Nanobody design against a Bacillus LXG domain-containing protein

The target was an LXG domain-containing protein from Bacillus, possibly a single domain of a longer chain.

Target sequence: MNVDEMTTIYKYLQEILSTFENEIQASSHNIQQFKYYKDGKAKQVVSEYEKILNKTMEIRDHYARIMSLVAYTLNSMMETDEKLAQEIIEKIGV

The site lay almost entirely on helices and mixed nonpolar, polar and charged side chains. The binder was a nanobody, numbered here sequentially along its chain rather than by an antibody scheme.

Starting nanobody: DVQLVESGGGLVQPGGSLRLSCAASESIFSSNAMAWYRQGPGEQRELVAVILKFGSTDYADSVKGRFTISRDNAKNMVYLLMSNLRPEDTAVYYCNRDLARPWGQGTQVTVSS

Co-folded model of the target and the binder:
Amino acid sequence: MNVDEMTTIYKYLQEILSTFENEIQASSHNIQQFKYYKDGKAKQVVSEYEKILNKTMEIRDHYARIMSLVAYTLNSMMETDEKLAQEIIEKIGV
Amino acid sequence: DVQLVESGGGLVQPGGSLRLSCAASESIFSSNAMAWYRQGPGEQRELVAVILKFGSTDYADSVKGRFTISRDNAKNMVYLLMSNLRPEDTAVYYCNRDLARPWGQGTQVTVSS
């Protein structure tokens, strides 16, 4: 995998994680609004919503781990080749 | 303009403990991951511990069970609690994000009798 592919994947992962964080924040807010329901059907819906939210956070964590691996690979390239480091910085915008 | 400040290093006997601290600018701290690295004399800088923005951690095999990375998102602080220190842990320790630029001055940890 070359630098162009690695930097492209890094940028896609940034967008994916941003999308997950926005959805997790919205879902957390919705759950807080529903916690005052006392009847059994509303409680069941909130419980299933919480399960989905937990799963979503697990998937987000997996993507974050992948992004960390990509970042450390890019770091290795940057430390060994200054011309390559400049290319990576330009493409990622750091 | 200071972006990273490592502190808490020092001289300690084998088996001892130290807690390293890292103050980072908001732009660095907001990245996907923060990490501690170390560089011993004549060695390449190596990754020691990682903490993701959302809290998950990972460690180099050489420090598993002895070191703990943590973060305080409210204060933009990262910590490394080092226990059961060995002479081979002697190094300059650096804190940084996953895309590790720029570097701070680091903090020296020396483990010696």

At the outset, the nanobody's N32 in CDR1 hydrogen-bonded to the backbone of target A64 and lay against A64 and M67, while its framework residue L47 met target Y72. CDR2 faced target E21, R60, A64 and R65, and CDR3 stretched from target Y10 and A71 to I89 and I92. Each design added mutations to the working design, meaning the best nanobody so far, and was compared with it. All structures and binding outcomes were computed, and none was tested by experiment.

(1) D98G, L99G and A100K, all in CDR3, were predicted to diminish binding sharply. D98 and A100 had made backbone hydrogen bonds to target N75, and L99 had nestled among target Y10, A71, L74 and I92. The variant could not be placed reliably, perhaps because the glycines removed nonpolar surface and loosened the loop. The starting nanobody remained the working design.

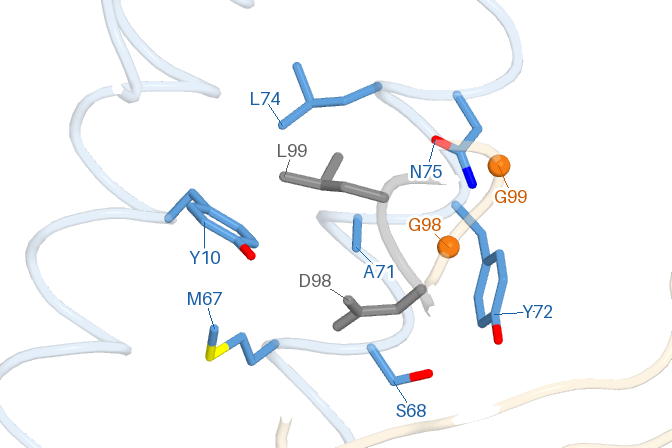
L99G and D98G on the earlier pose near target Y10, A71, L74 and N75, with old side chains gray, new ones orange and target residues blue. Each close-up shows one of several predicted models, with close polar atoms joined by dashes; the discussion ignores those that don't recur across predictions.

(2) With L52G in CDR2 and D98E and R101I in CDR3, the nanobody was expected to be a much weaker binder. L52 had rested against target A64 and R65, while R101 had touched target M78 and I89 and formed a salt bridge with E82. Glycine offers no side chain and isoleucine no charge, so both loops may have lost grip, but no dependable pose emerged. The mutations were dropped.

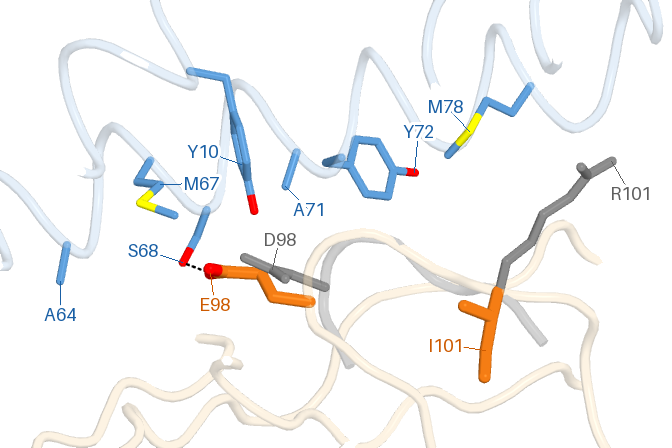
D98E and R101I, with target Y10, S68, A71, Y72 and M78.

(3) Pairing F54A in CDR2 with R97G in CDR3 gave a large predicted loss of binding. The F54 ring had lain against target E21 and R60, whereas R97 only grazed target V94. The new complex was too uncertain to read, although alanine could hardly cover the same surface and glycine may have made CDR3 more mobile. Neither mutation was kept.

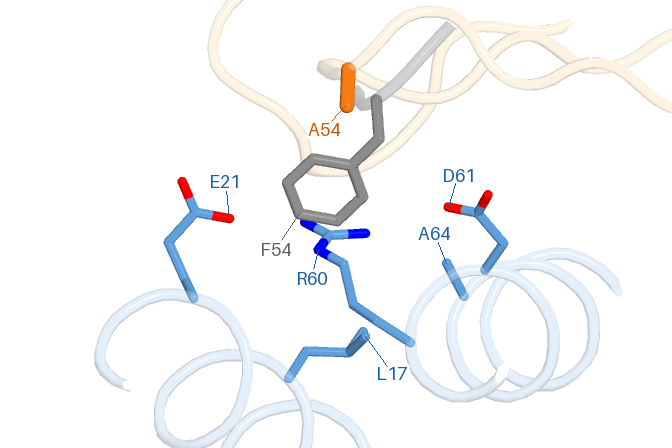
F54A beside target L17, E21, R60, D61 and A64.

(4) The design carrying V50F in CDR2 and L99H in CDR3 was expected to be a weaker binder. F50 pressed on target S68, which valine had only brushed, and the nanobody's R45 and D58 gained contacts with target E79 and R65, respectively. H99 lay against target Y10 and hydrogen-bonded to it, but lost leucine's contacts with A71, L74 and I92. The gains apparently did not repay the loss of that nonpolar packing, and the working design stood.

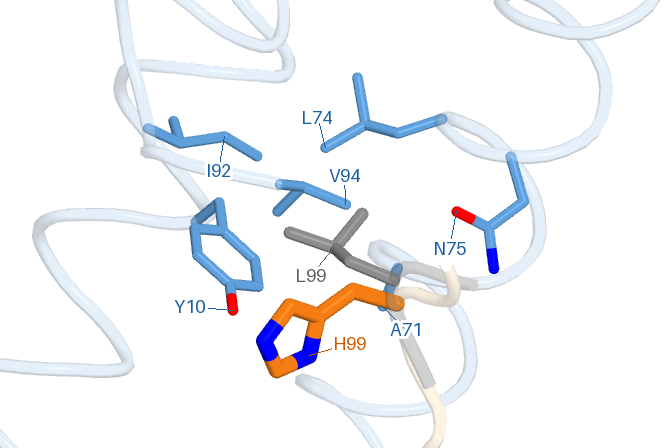
L99H among target Y10, A71, L74, N75 and I92.

(5) Two CDR3 mutations, D98G and R101G, were predicted to diminish binding greatly. They removed the side chains that had met target A71 and, in the case of R101, target M78, E82 and I89. No trustworthy pose was found, so lost contacts could not be distinguished from added flexibility. Both were discarded.

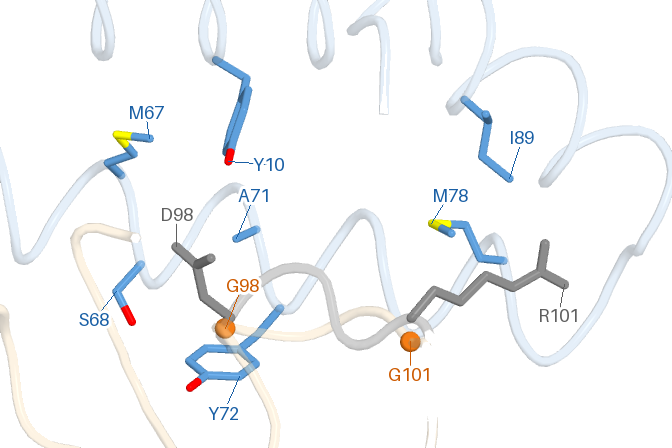
D98G and R101G on the earlier pose, with target A71, Y72, M78 and I89.

(6) D98G, L99S and R101G together were expected to make a far weaker binder. Beyond the two glycines, this design put a small polar serine where leucine had faced target Y10, A71, L74 and I92. Its placement was uncertain, and because the glycine pair had already fared badly, it said little about serine itself. The working design was unchanged.

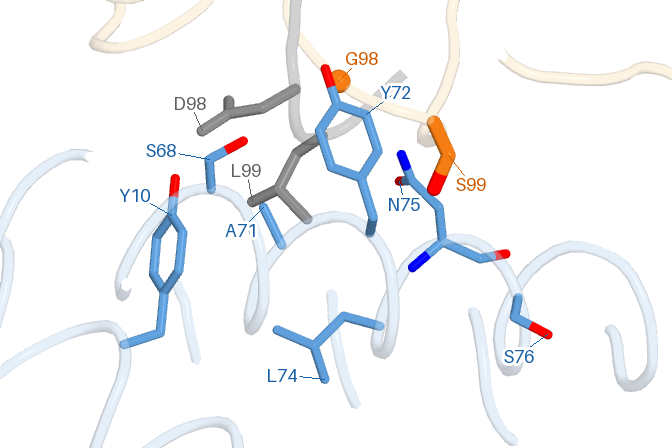
L99S and D98G on the earlier pose, near target Y10, A71, L74 and N75.

(7) For D58L in CDR2 with L99M in CDR3, predicted binding fell steeply. D58 had only skimmed target R65, though leucine removed a complementary charge there. Methionine kept position 99 nonpolar while trading a branched side chain for a more flexible one. With no credible pose, contacts could not explain the size of the loss, and the pair was set aside.

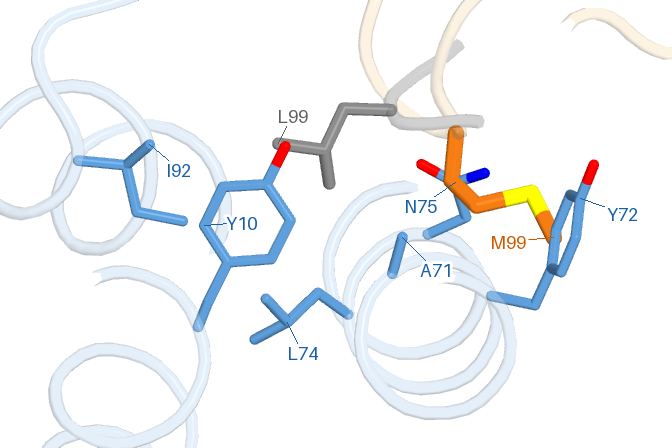
L99M on the earlier pose, among target Y10, A71, L74 and I92.

(8) V50I and F54L in CDR2, combined with L99K in CDR3, were predicted to diminish binding severely. The CDR2 mutations preserved nonpolar character, although the ring against target E21 and R60 was gone. Lysine brought a charge to the largely nonpolar patch around target L74 and I92, a plausible cost that the unresolved pose could not confirm. None was retained.

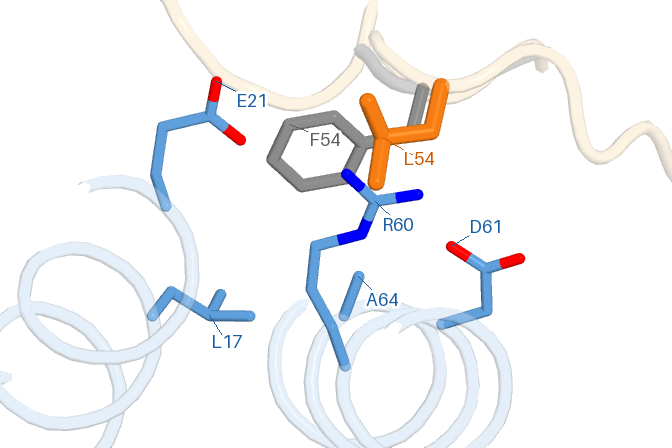
F54L on the earlier pose, beside target L17, E21, R60 and A64.

(9) A nanobody with D58T in CDR2 and R101F in CDR3 was expected to bind much more weakly. Phenylalanine might have covered target M78 and I89, but it could not replace arginine's salt bridge to E82, and threonine removed the negative charge near target R65. The model settled on no clear arrangement, and the working design stayed.

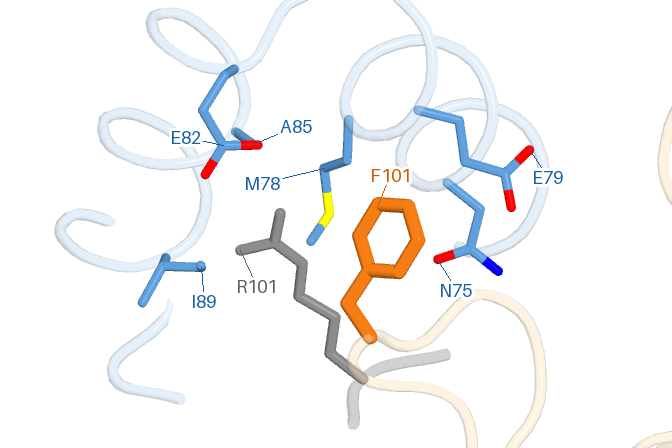
R101F on the earlier pose, near target M78, E79, E82 and I89.

(10) A35L in CDR1, S56F in CDR2 and R97Y in CDR3 led to a marked drop in predicted binding. A35 had made no consistent contact, S56 had lightly touched target D61 and R65, and R97 had grazed target V94. Such marginal contacts did not account for the result. The added bulk may have crowded the nanobody or the interface, but no reliable pose was available to check this, and all three were abandoned.

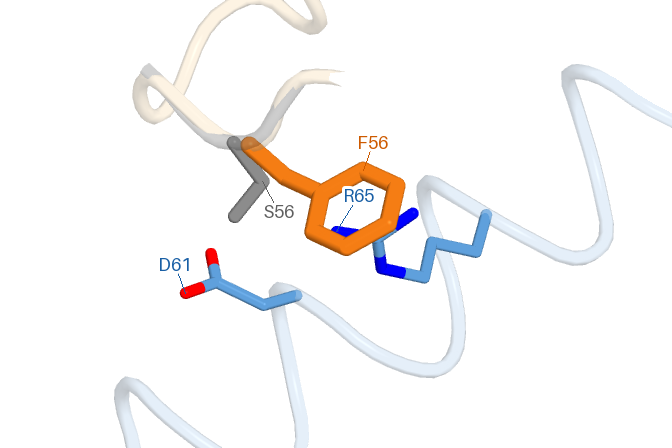
S56F on the earlier pose, next to target D61 and R65.

(11) The CDR3 pair A100P and R101H was predicted to diminish binding substantially. A100 had hydrogen-bonded through its backbone to target N75, and proline both restricts the backbone and lacks an amide hydrogen. Histidine, shorter than arginine and mostly neutral, would pair poorly with target E82. Either could have mattered, since the pose was undetermined, and neither was adopted.

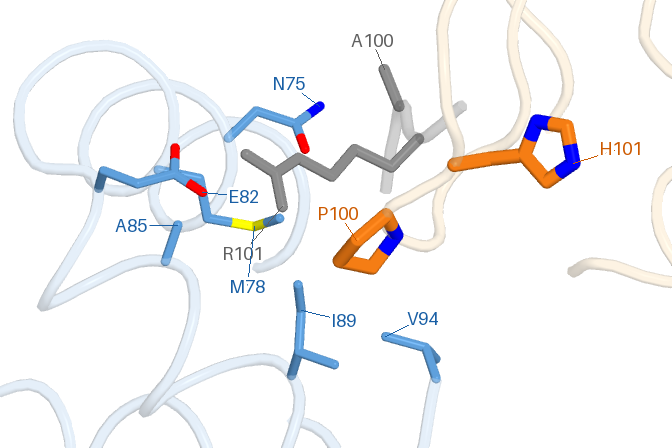
A100P and R101H on the earlier pose, with target N75, M78, E82 and I89.

(12) S56K in CDR2 and R101S in CDR3 yielded what was expected to be a weaker binder. Lysine introduced a positive charge near both target D61 and R65, while serine lacked the reach and charge that R101 had brought to target M78, E82 and I89. The placement was again doubtful, leaving the cause open, and the mutations were not kept.

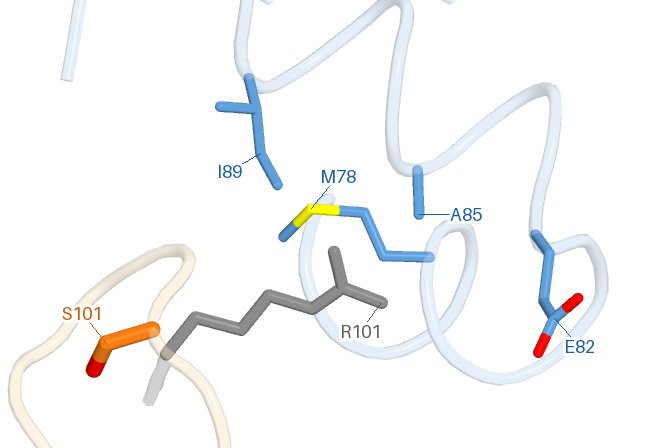
R101S near target M78, E82, A85 and I89.

(13) When F54N in CDR2 was joined by R97Q in CDR3, predicted binding declined heavily. A small polar amide replaced the ring that had rested on target E21 and R60, and no firm pose resulted. All three replacements of F54 had now fared poorly, suggesting a need for its broad ring, although each came with other mutations. The starting nanobody was still the working design.

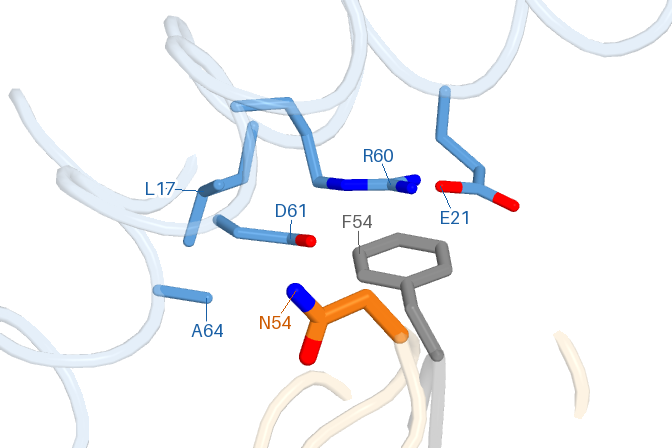
F54N beside target L17, E21, R60, D61 and A64.

(14) L52F and S56T, both in CDR2, were predicted to boost binding greatly. F52 kept leucine's contacts with target A64 and R65 and extended them to S68, while T56 turned a glancing contact into a hydrogen bond with target D61. The nanobody's N32 and D98 also gained hydrogen bonds to target S68, although L99 lost touch with target Y10. The larger ring and the new polar contacts probably seated CDR2 more snugly, but their contributions were not separated. This became the working design.

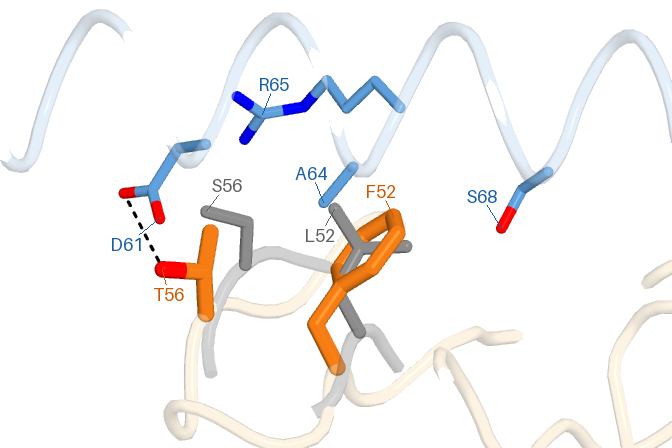
L52F and S56T against target D61, A64, R65 and S68.

(15) Adding T56S and D58N in CDR2 and L99V in CDR3 was expected to give a far weaker binder. S56 preserved the hydrogen bond to target D61, but neutral N58 lost the salt bridge to target R65 that D58 made in the working design. The shorter V99 touched target Y10 and M78 while giving up A71, L74 and I92, and the nanobody's N32 lost its hydrogen bonds. These losses seemed to outweigh new contacts with target L17 and Y10, and the design was not pursued.

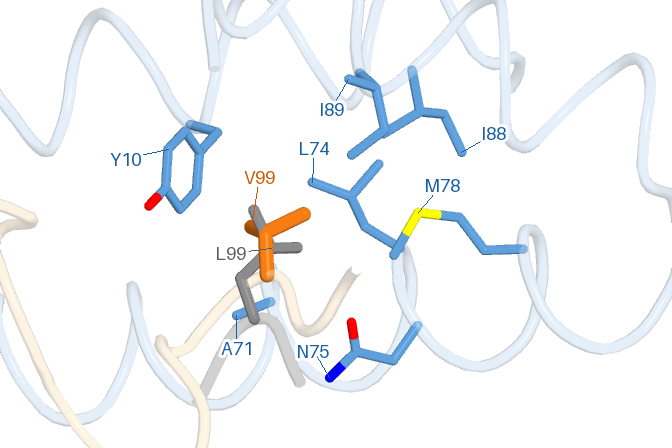
L99V among target Y10, A71, L74, M78 and I89.

(16) N32I in CDR1 with L99M in CDR3 was predicted to diminish binding strongly. The pose shifted, and I32 met target L17 in place of asparagine's hydrogen bonds to A64 and S68. M99 still lay against target A71, L74 and I92, exchanging M78 for Y10 and N75. However, the salt bridge from the nanobody's D58 to target R65 and the hydrogen bond from its D98 to target S68 disappeared. Lost polar anchoring may have been the cost, and the working design was retained.

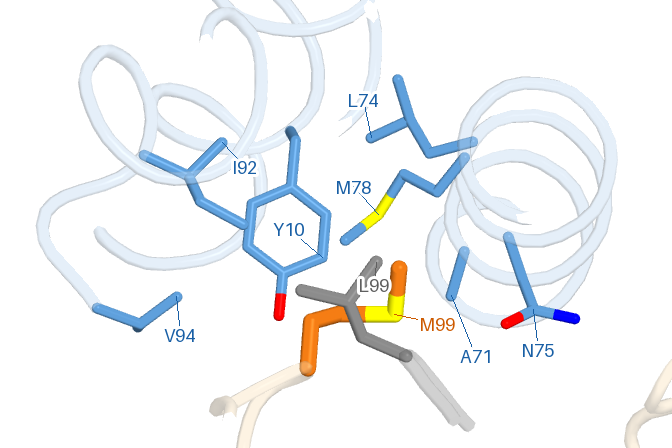
L99M with target Y10, A71, L74, N75, M78 and I92.

(17) The CDR2 mutations T56N and D58E were expected to produce a considerably weaker binder. N56 still hydrogen-bonded to target D61, E58 still paired with target R65, and both gained packing contacts. Yet the pose moved, taking the nanobody's N32 from target A64 and M67 to Q14. The longer side chains may have displaced the nanobody, though local contacts did not explain the loss. Neither was carried forward.

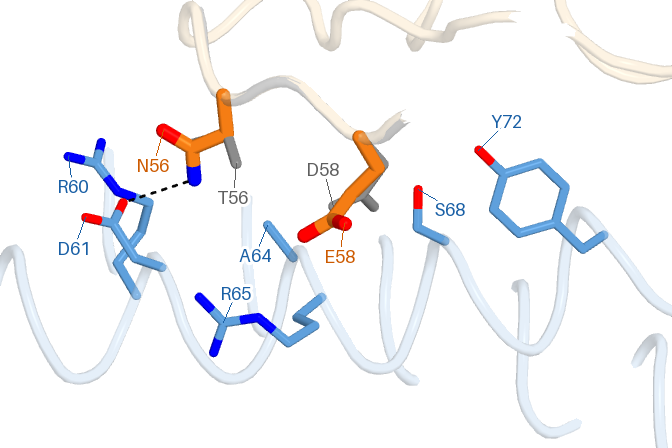
T56N and D58E with target R60, D61, R65 and S68, the old binder laid onto the new pose.

(18) T56S and Y59F in CDR2, together with D98L in CDR3, were predicted to boost binding. S56 maintained the hydrogen bond to target D61, and F59 made a backbone hydrogen bond to target Y72 where tyrosine had made no consistent contact. L98 gave up aspartate's hydrogen bonds to target S68 and N75 and lay against Y10 and A71, a surface plausibly suited to leucine. The nanobody's N32 left target A64 and M67, but framework residues Y37, Q44 and R45 gained contacts around target N75 and E79. This broader footing may have helped, though no single mutation could be credited. The variant became the working design.

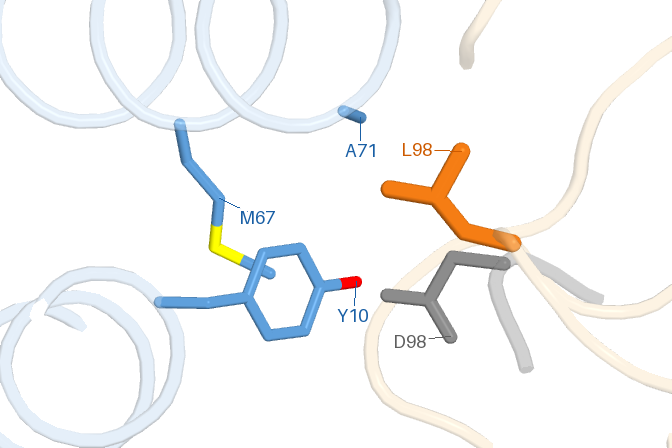
D98L near target Y10, M67 and A71, the old binder laid onto the new pose.

Design 18 was the best overall. It differed from the start by L52F, Y59F and D98L, position 56 having returned to serine, and it was expected to be a much stronger binder, with a confidently modelled interface.

Final nanobody: DVQLVESGGGLVQPGGSLRLSCAASESIFSSNAMAWYRQGPGEQRELVAVIFKFGSTDFADSVKGRFTISRDNAKNMVYLLMSNLRPEDTAVYYCNRLLARPWGQGTQVTVSS

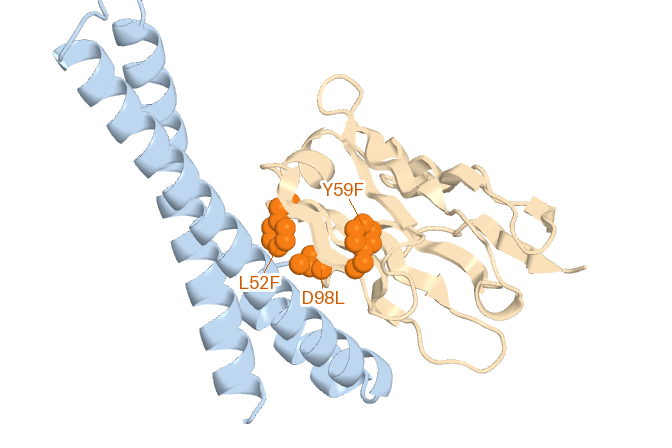
The final complex, with the target pale blue, the binder pale orange and side chains that differ from the start as orange spheres.

The predictions favored a binder that covered two largely nonpolar patches and paired with the charges around them. In CDR2, phenylalanines at 52 and 54 covered target L17, R60, A64 and M67. A small hydroxyl side chain at 56 served target D61, and aspartate at 58 paired with target R65. In CDR3, leucines at 98 and 99 covered target Y10 and A71, with L99 also reaching L74, M78 and I92, while arginine at 101 bridged to target E79 and E82. The nanobody's Y37, Q44, R45 and L47, with the backbone at 59 and 60, completed the interface along target Y72, N75 and E79, although its K64 remained near the like-charged target R65.

The predictions disfavored glycines in CDR3, smaller residues at 54, and every tested replacement of D58, L99 or R101, even conservative ones such as glutamate at 58 or methionine at 99. Because mutations always came in groups, these preferences remained inferences. Extra contacts alone were a poor guide, and the favored designs added nonpolar surface at 52 and 98 while keeping F54, D58, L99 and R101 in place.